The target is an HPr-rel-A system PqqD family protein from Pseudomonadota: MRYRAAAPDTLLRRELDMLVAVFHRSSGITHLLASPAPEILETLAAGPLDRDELLARLGEAFELGDGGADALAARLDELVVAGLVEAEPIGAA

The starting binder is a nanobody (VHH) of 122 residues: EVQLVESGGGLVQPGRSLTLSCAASGFTLSNYFMGWYRQAPGKQRELVAAINGGYTFYADSVKGRFTISRDNAKNSIYLQMNSLRPEDTALYYCALALSRSIFSVDGAGDYWGQGTQVTVSS

The predicted pose of the binder on its target:
């Protein structure tokens, strides 16, 4: 699976100390994000990545929690459900 | 079954303090987002404060006056409300999200309590 962040012009972002508030214009919903959700979105802002690429990029910049790959997958699922990330099959046009 | 029960509301004079409590059952609170919302008559429900682990958030209108906290041993969260003003009058709700990284401010919490009334008046 390849993951893509919601288009940057659909997101209004505000940093709140240890949390990030994101207004998603397409859904009209405001979300409070705890680490690593903001970091995932920021990493995907440069372009879509698969899970292994994303895990590698996050591991370089941040210390991942227990079960790094499984934890990342769970966080990605939460972001996909919220509509802030889109998942697409590898090789899709 | 997850249940959230708020308590501690009441009628108080401006400038006074109250502590709201929210006890959870059927669920262990650690590492999930929980929050306090309020809804005044004729207004939309608004997030007042949220907590996830050691991280907290406060609405600008209450920052410096309200404090959210969590007691994992009692499976509860609290809202300490100081320097209360008439505009703090509202029905206060406790909410829980089943997400560890995302809490939807606009009332998309997975579980809600019944609410406890706070009235600030002379």

The site on the target comprises a strand from G28 to L33, loop residues L16 to L19 and A34, and helical residues A37, R75, E78, L79 and A82. Numbering runs sequentially along each chain and follows no antibody scheme. Every structure and every effect on binding here is a model's prediction, not a measurement.

With the starting nanobody as the baseline, what happens when its CDR3 loop receives S99T and D106K? The model cannot place the baseline reliably on the target, so neither old residue has known contacts. The pair is expected to reduce affinity. The placement stays uncertain, and the added methyl group cannot be judged apart from the reversed charge.

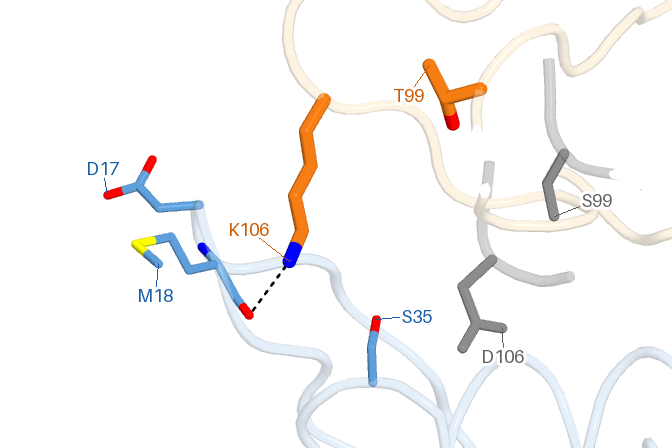
S99T and D106K with target D17, M18 and S35, the old binder overlaid on the new pose, with old side chains gray, new ones orange and target residues blue. These views use one predicted model apiece and draw its polar contacts as dashes; only those that persist from model to model count as bonds in the text.

What about S99K with S104L, which trade two CDR3 serines without known partners for a long cation and a hydrophobic side chain? These edits are expected to hurt. No dependable binding mode emerges to explain why.

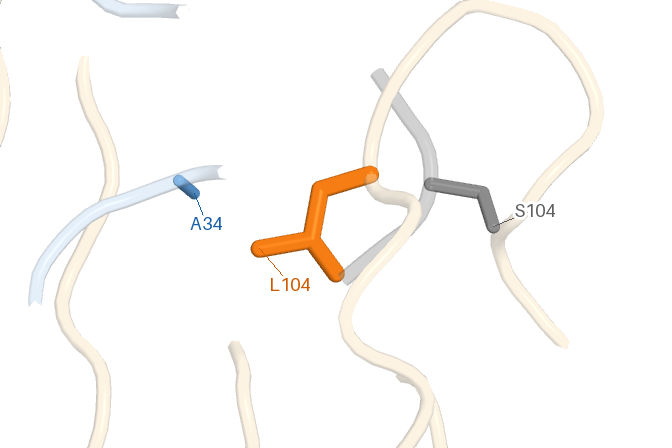
S104L with target A34, the old binder overlaid on the new pose.

How does S99K fare alone, replacing the same unplaced serine? Lower affinity is again expected. There are still no contacts to trust, but this design shows that the lysine is disfavored even without the leucine.

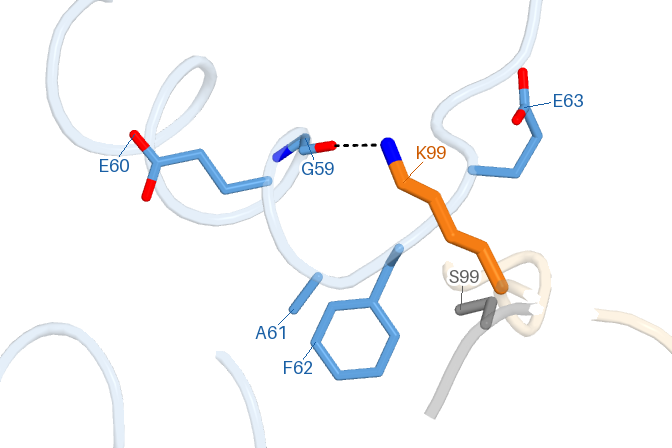
S99K with target G59 to E63, the old binder overlaid on the new pose.

Does S99M, which gives that position length without charge, behave differently? It too is expected to hurt, and the pose remains unsettled. Since methionine is neutral, positive charge cannot be the whole explanation at this position.

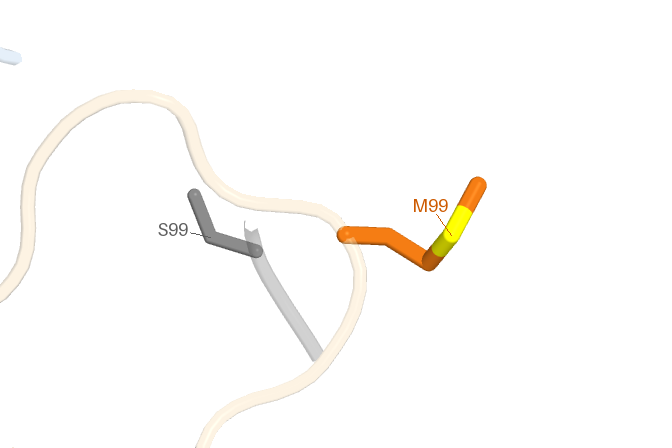
S99M, the old binder overlaid on the new pose, with no target residue near enough to draw.

What if S99G removes the side chain altogether? This is also expected to reduce affinity. With both larger and smaller replacements disfavored, the serine hydroxyl may matter, though there is no reliable pose to confirm it. The starting nanobody remains the baseline.

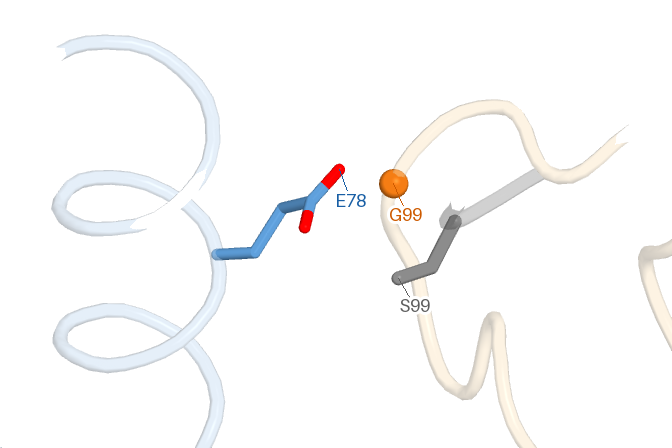
S99G with target E78.

What do I102W and D106W do, bringing broad aromatic rings to CDR3 positions with no established contacts? The model expects them to hurt. Tryptophan can bury a large surface where a matching hollow exists, but this design finds no clear placement, and the cause stays open.

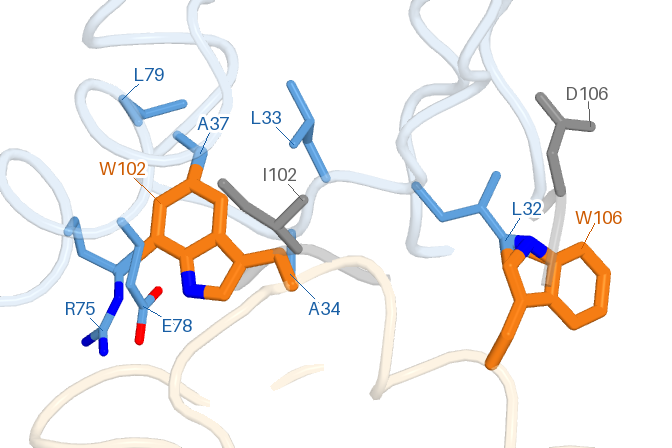
I102W and D106W with target L32 to A34, A37, R75, E78 and L79.

What follows from Y55G in CDR2 together with D106Q, removing a ring and a negative charge whose partners are unknown? This design is expected to enhance affinity greatly, and it becomes the baseline. The nanobody now has a well-defined pose. Its Q106 lies against target I29 and hydrogen bonds to the backbone of target T30, while G55 only grazes target M18 and L19. A glutamine amide can both donate and accept hydrogen bonds, which suits an exposed strand, and losing the tyrosine may relieve crowding at the target's loop. Either edit, or both, could be responsible.

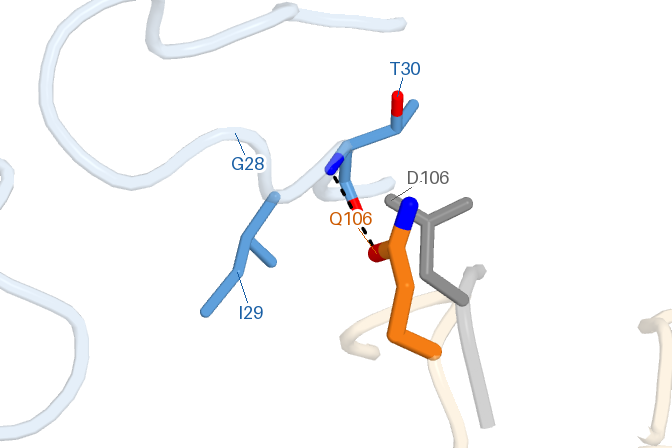
D106Q with target G28, I29 and T30.

In this baseline, binder S104 hydrogen bonds to target H31, so what does S104D do? It is expected to hurt. The aspartate rests against target I29 and does not keep the bond to H31. A likely cost is that a carboxylate must shed some water beside a hydrophobic side chain that offers nothing in return.

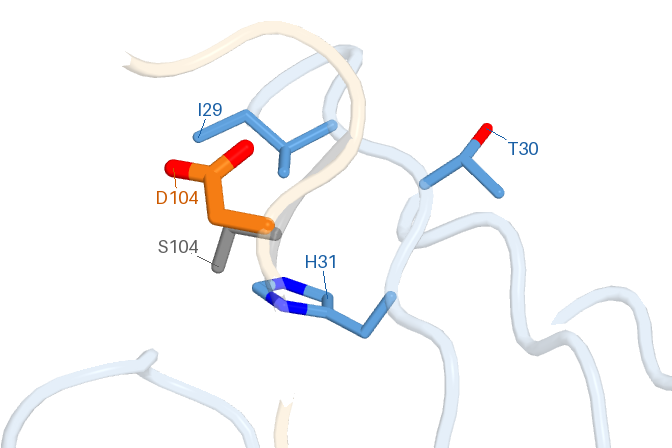
S104D with target I29, T30 and H31.

How do R100H and F103K fare together? Binder R100 sits near the similarly charged target R75 and makes a backbone hydrogen bond to target E78, while binder F103 packs against target L32 and pairs with its backbone. A large reduction in affinity is expected, and the model can no longer settle on a pose. Putting a charged lysine against leucine plausibly outweighs any relief of repulsion, although the histidine could also be at fault.

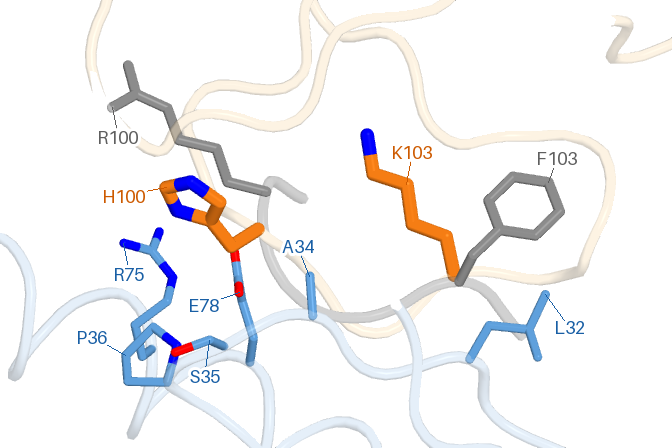
R100H and F103K with target L32, A34, S35, P36, R75 and E78.

What does Q106T do, shortening the residue that touches target I29 and bonds to the T30 backbone? The edit is expected to reduce affinity. Threonine keeps the hydrogen bond but gives up the packing on I29, which suggests that glutamine's length contributes along with its polar tip.

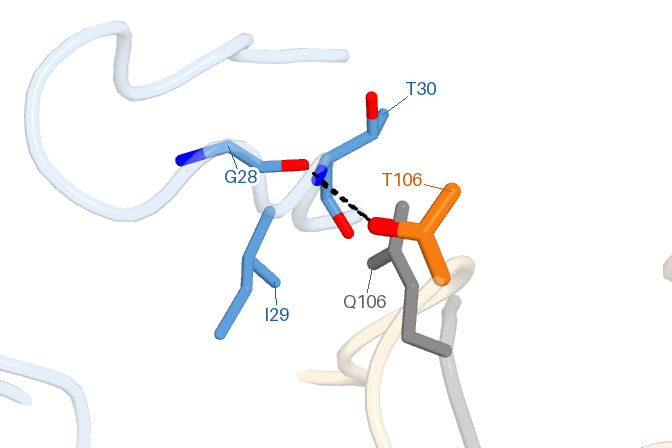
Q106T with target G28, I29 and T30.

What if F103I replaces the ring lying on target L32 with a branched aliphatic group? This edit is expected to help, and it joins the baseline. Isoleucine preserves both the backbone pairing and the packing with L32, and may simply fit the leucine more neatly. Its branching near the backbone also favors an extended strand. Elsewhere, binder F57 gains contact with target L19, binder I102 loses target A82, and the bond from binder S104 to target H31 disappears, so that bond seems dispensable.

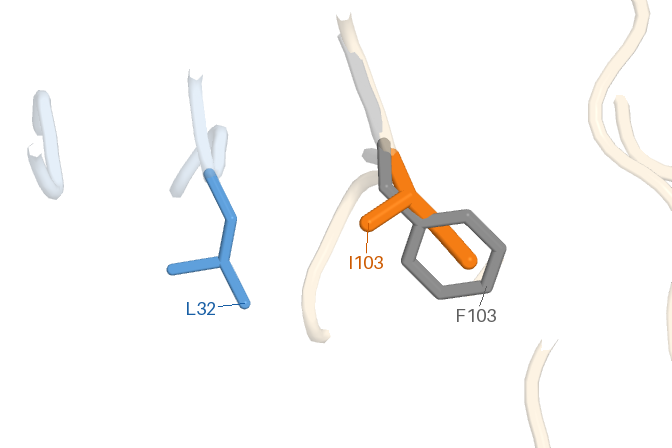
F103I with target L32.

Binder N52 in CDR2 only brushes target A34, so what comes of the longer reach of N52R? The expected effect is reduced affinity. Arginine does pack against A34, and binder F33 picks up target L32, but binder F57 leaves target L19 and binder I102 leaves target L79. The new contacts appear to come at the price of more valuable hydrophobic ones.

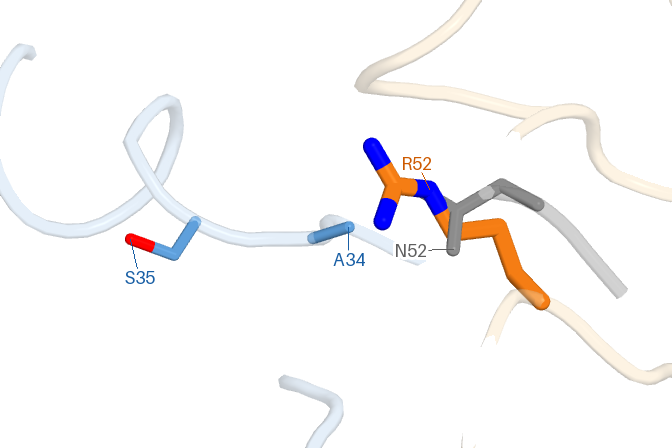
N52R with target A34 and S35.

What happens with S99G and S101M? Both binder serines hydrogen bond to target E78. S99 also packs against it, and the backbone of S101 bonds to both E78 and the backbone of target A34. Together the edits are expected to hurt. Methionine retains the backbone bonds and spreads over target P36, A37, R75, E78 and L79, while glycine hardly reaches E78. The glutamate thus loses both hydroxyl partners, and the added packing probably cannot compensate, though the two edits are not separated in this pose.

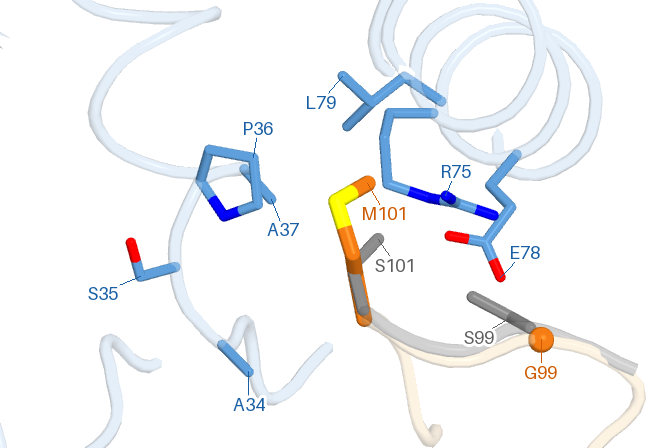
S99G and S101M with target A34 to A37, R75, E78 and L79.

Does a single methyl group matter in I102V, where the binder's isoleucine nestles among target H31, L33, E78 and L79? Affinity is expected to stay about the same, and the baseline keeps isoleucine. Valine holds on to H31 and L33 but not E78 or L79, and binder F57 slips off target L19. The strand contacts may be the more important part of this position's role.

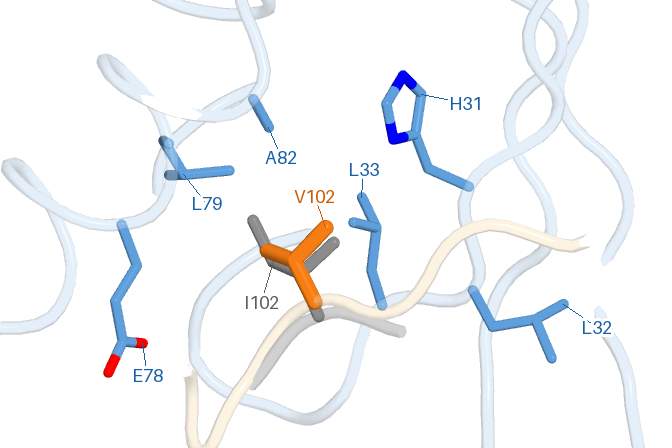
I102V with target H31 to L33, E78, L79 and A82.

What about T56I in CDR2 with D110L in CDR3? Binder T56 just skims target M18, and D110 has no consistent contact with the target. The pair is expected to enhance affinity, and both edits enter the baseline. I56 lightly touches target M18 and L19, and L110 still has no steady partner. Binder Q106 gains packing on target T30, while binder F57 loses target L19. Isoleucine may suit the hydrophobic loop, or the leucine may influence CDR3's shape, but the contacts do not clearly explain the result or single out either edit.

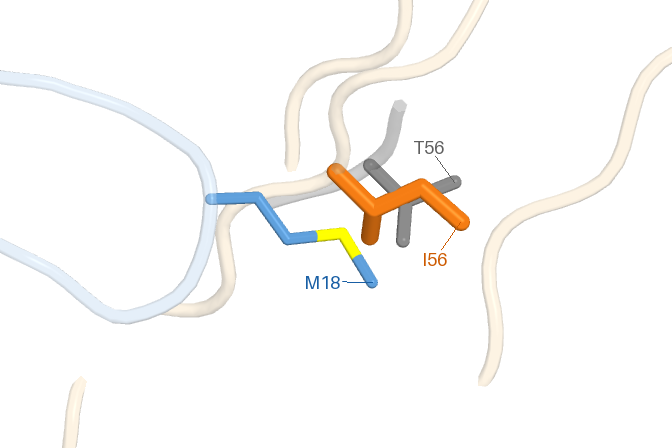
T56I with target M18.

How does Q106W fare, now that the glutamine bonds to the backbones of target G28 and T30 and packs against I29 and T30? It is expected to hurt badly. Tryptophan makes only glancing contact with G28 and I29, and those hydrogen bonds vanish. Binder S104 regains its bond to target H31, but binder R100 moves off target R75 and binder S101 loses its backbone bond to target E78. The bulky ring probably cannot stand in for the amide and disturbs the rest of the loop.

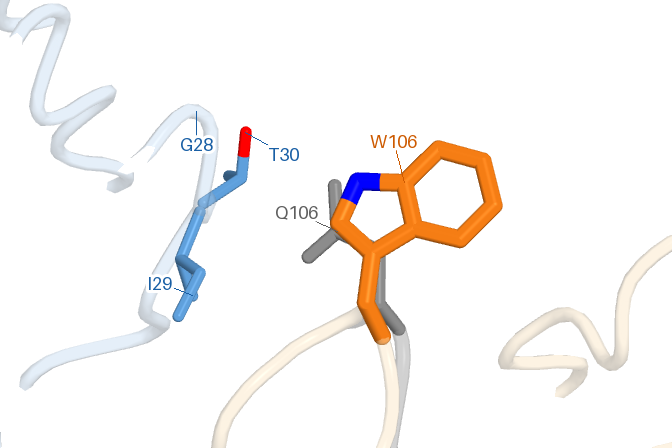
Q106W with target G28, I29 and T30.

The best design overall carries Y55G, T56I, F103I, D106Q and D110L, and is expected to bind far more strongly than the start: EVQLVESGGGLVQPGRSLTLSCAASGFTLSNYFMGWYRQAPGKQRELVAAINGGGIFYADSVKGRFTISRDNAKNSIYLQMNSLRPEDTALYYCALALSRSIISVQGAGLYWGQGTQVTVSS

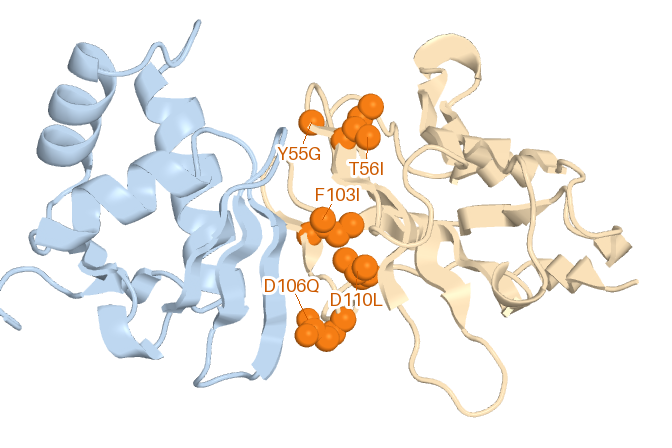
The whole final complex, with the target pale blue, the binder pale orange and side chains that differ from the start as orange spheres.

The predictions favor a binder whose CDR3 runs alongside the target's strand, with the backbones of binder S101, I103 and V105 pairing with target A34, L32 and T30, respectively. Hydrophobic side chains accompany that pairing. Isoleucine or valine at 102 covers target H31 and L33, and isoleucine is preferred to phenylalanine at 103, against target L32. Polar residues secure both ends of this stretch: serines at 99 and 101 offer hydroxyls to target E78, and glutamine at 106 bonds to the target's backbone while packing against I29 and T30.

Around this core, binder L47, F57 and V105 also meet target L32, F57 reaches target L16, and binder F33 covers target L19 and A34. Binder K63 forms a salt bridge with target D17. No edit tests these supporting positions.

The predictions argue against adding charge beside the strand's hydrophobic side chains, at 104 and probably 103, and against arginine at 52 or threonine or tryptophan in place of Q106. They also disfavor trading the serines that face target E78 for extra packing, so a new contact is best judged by what it displaces.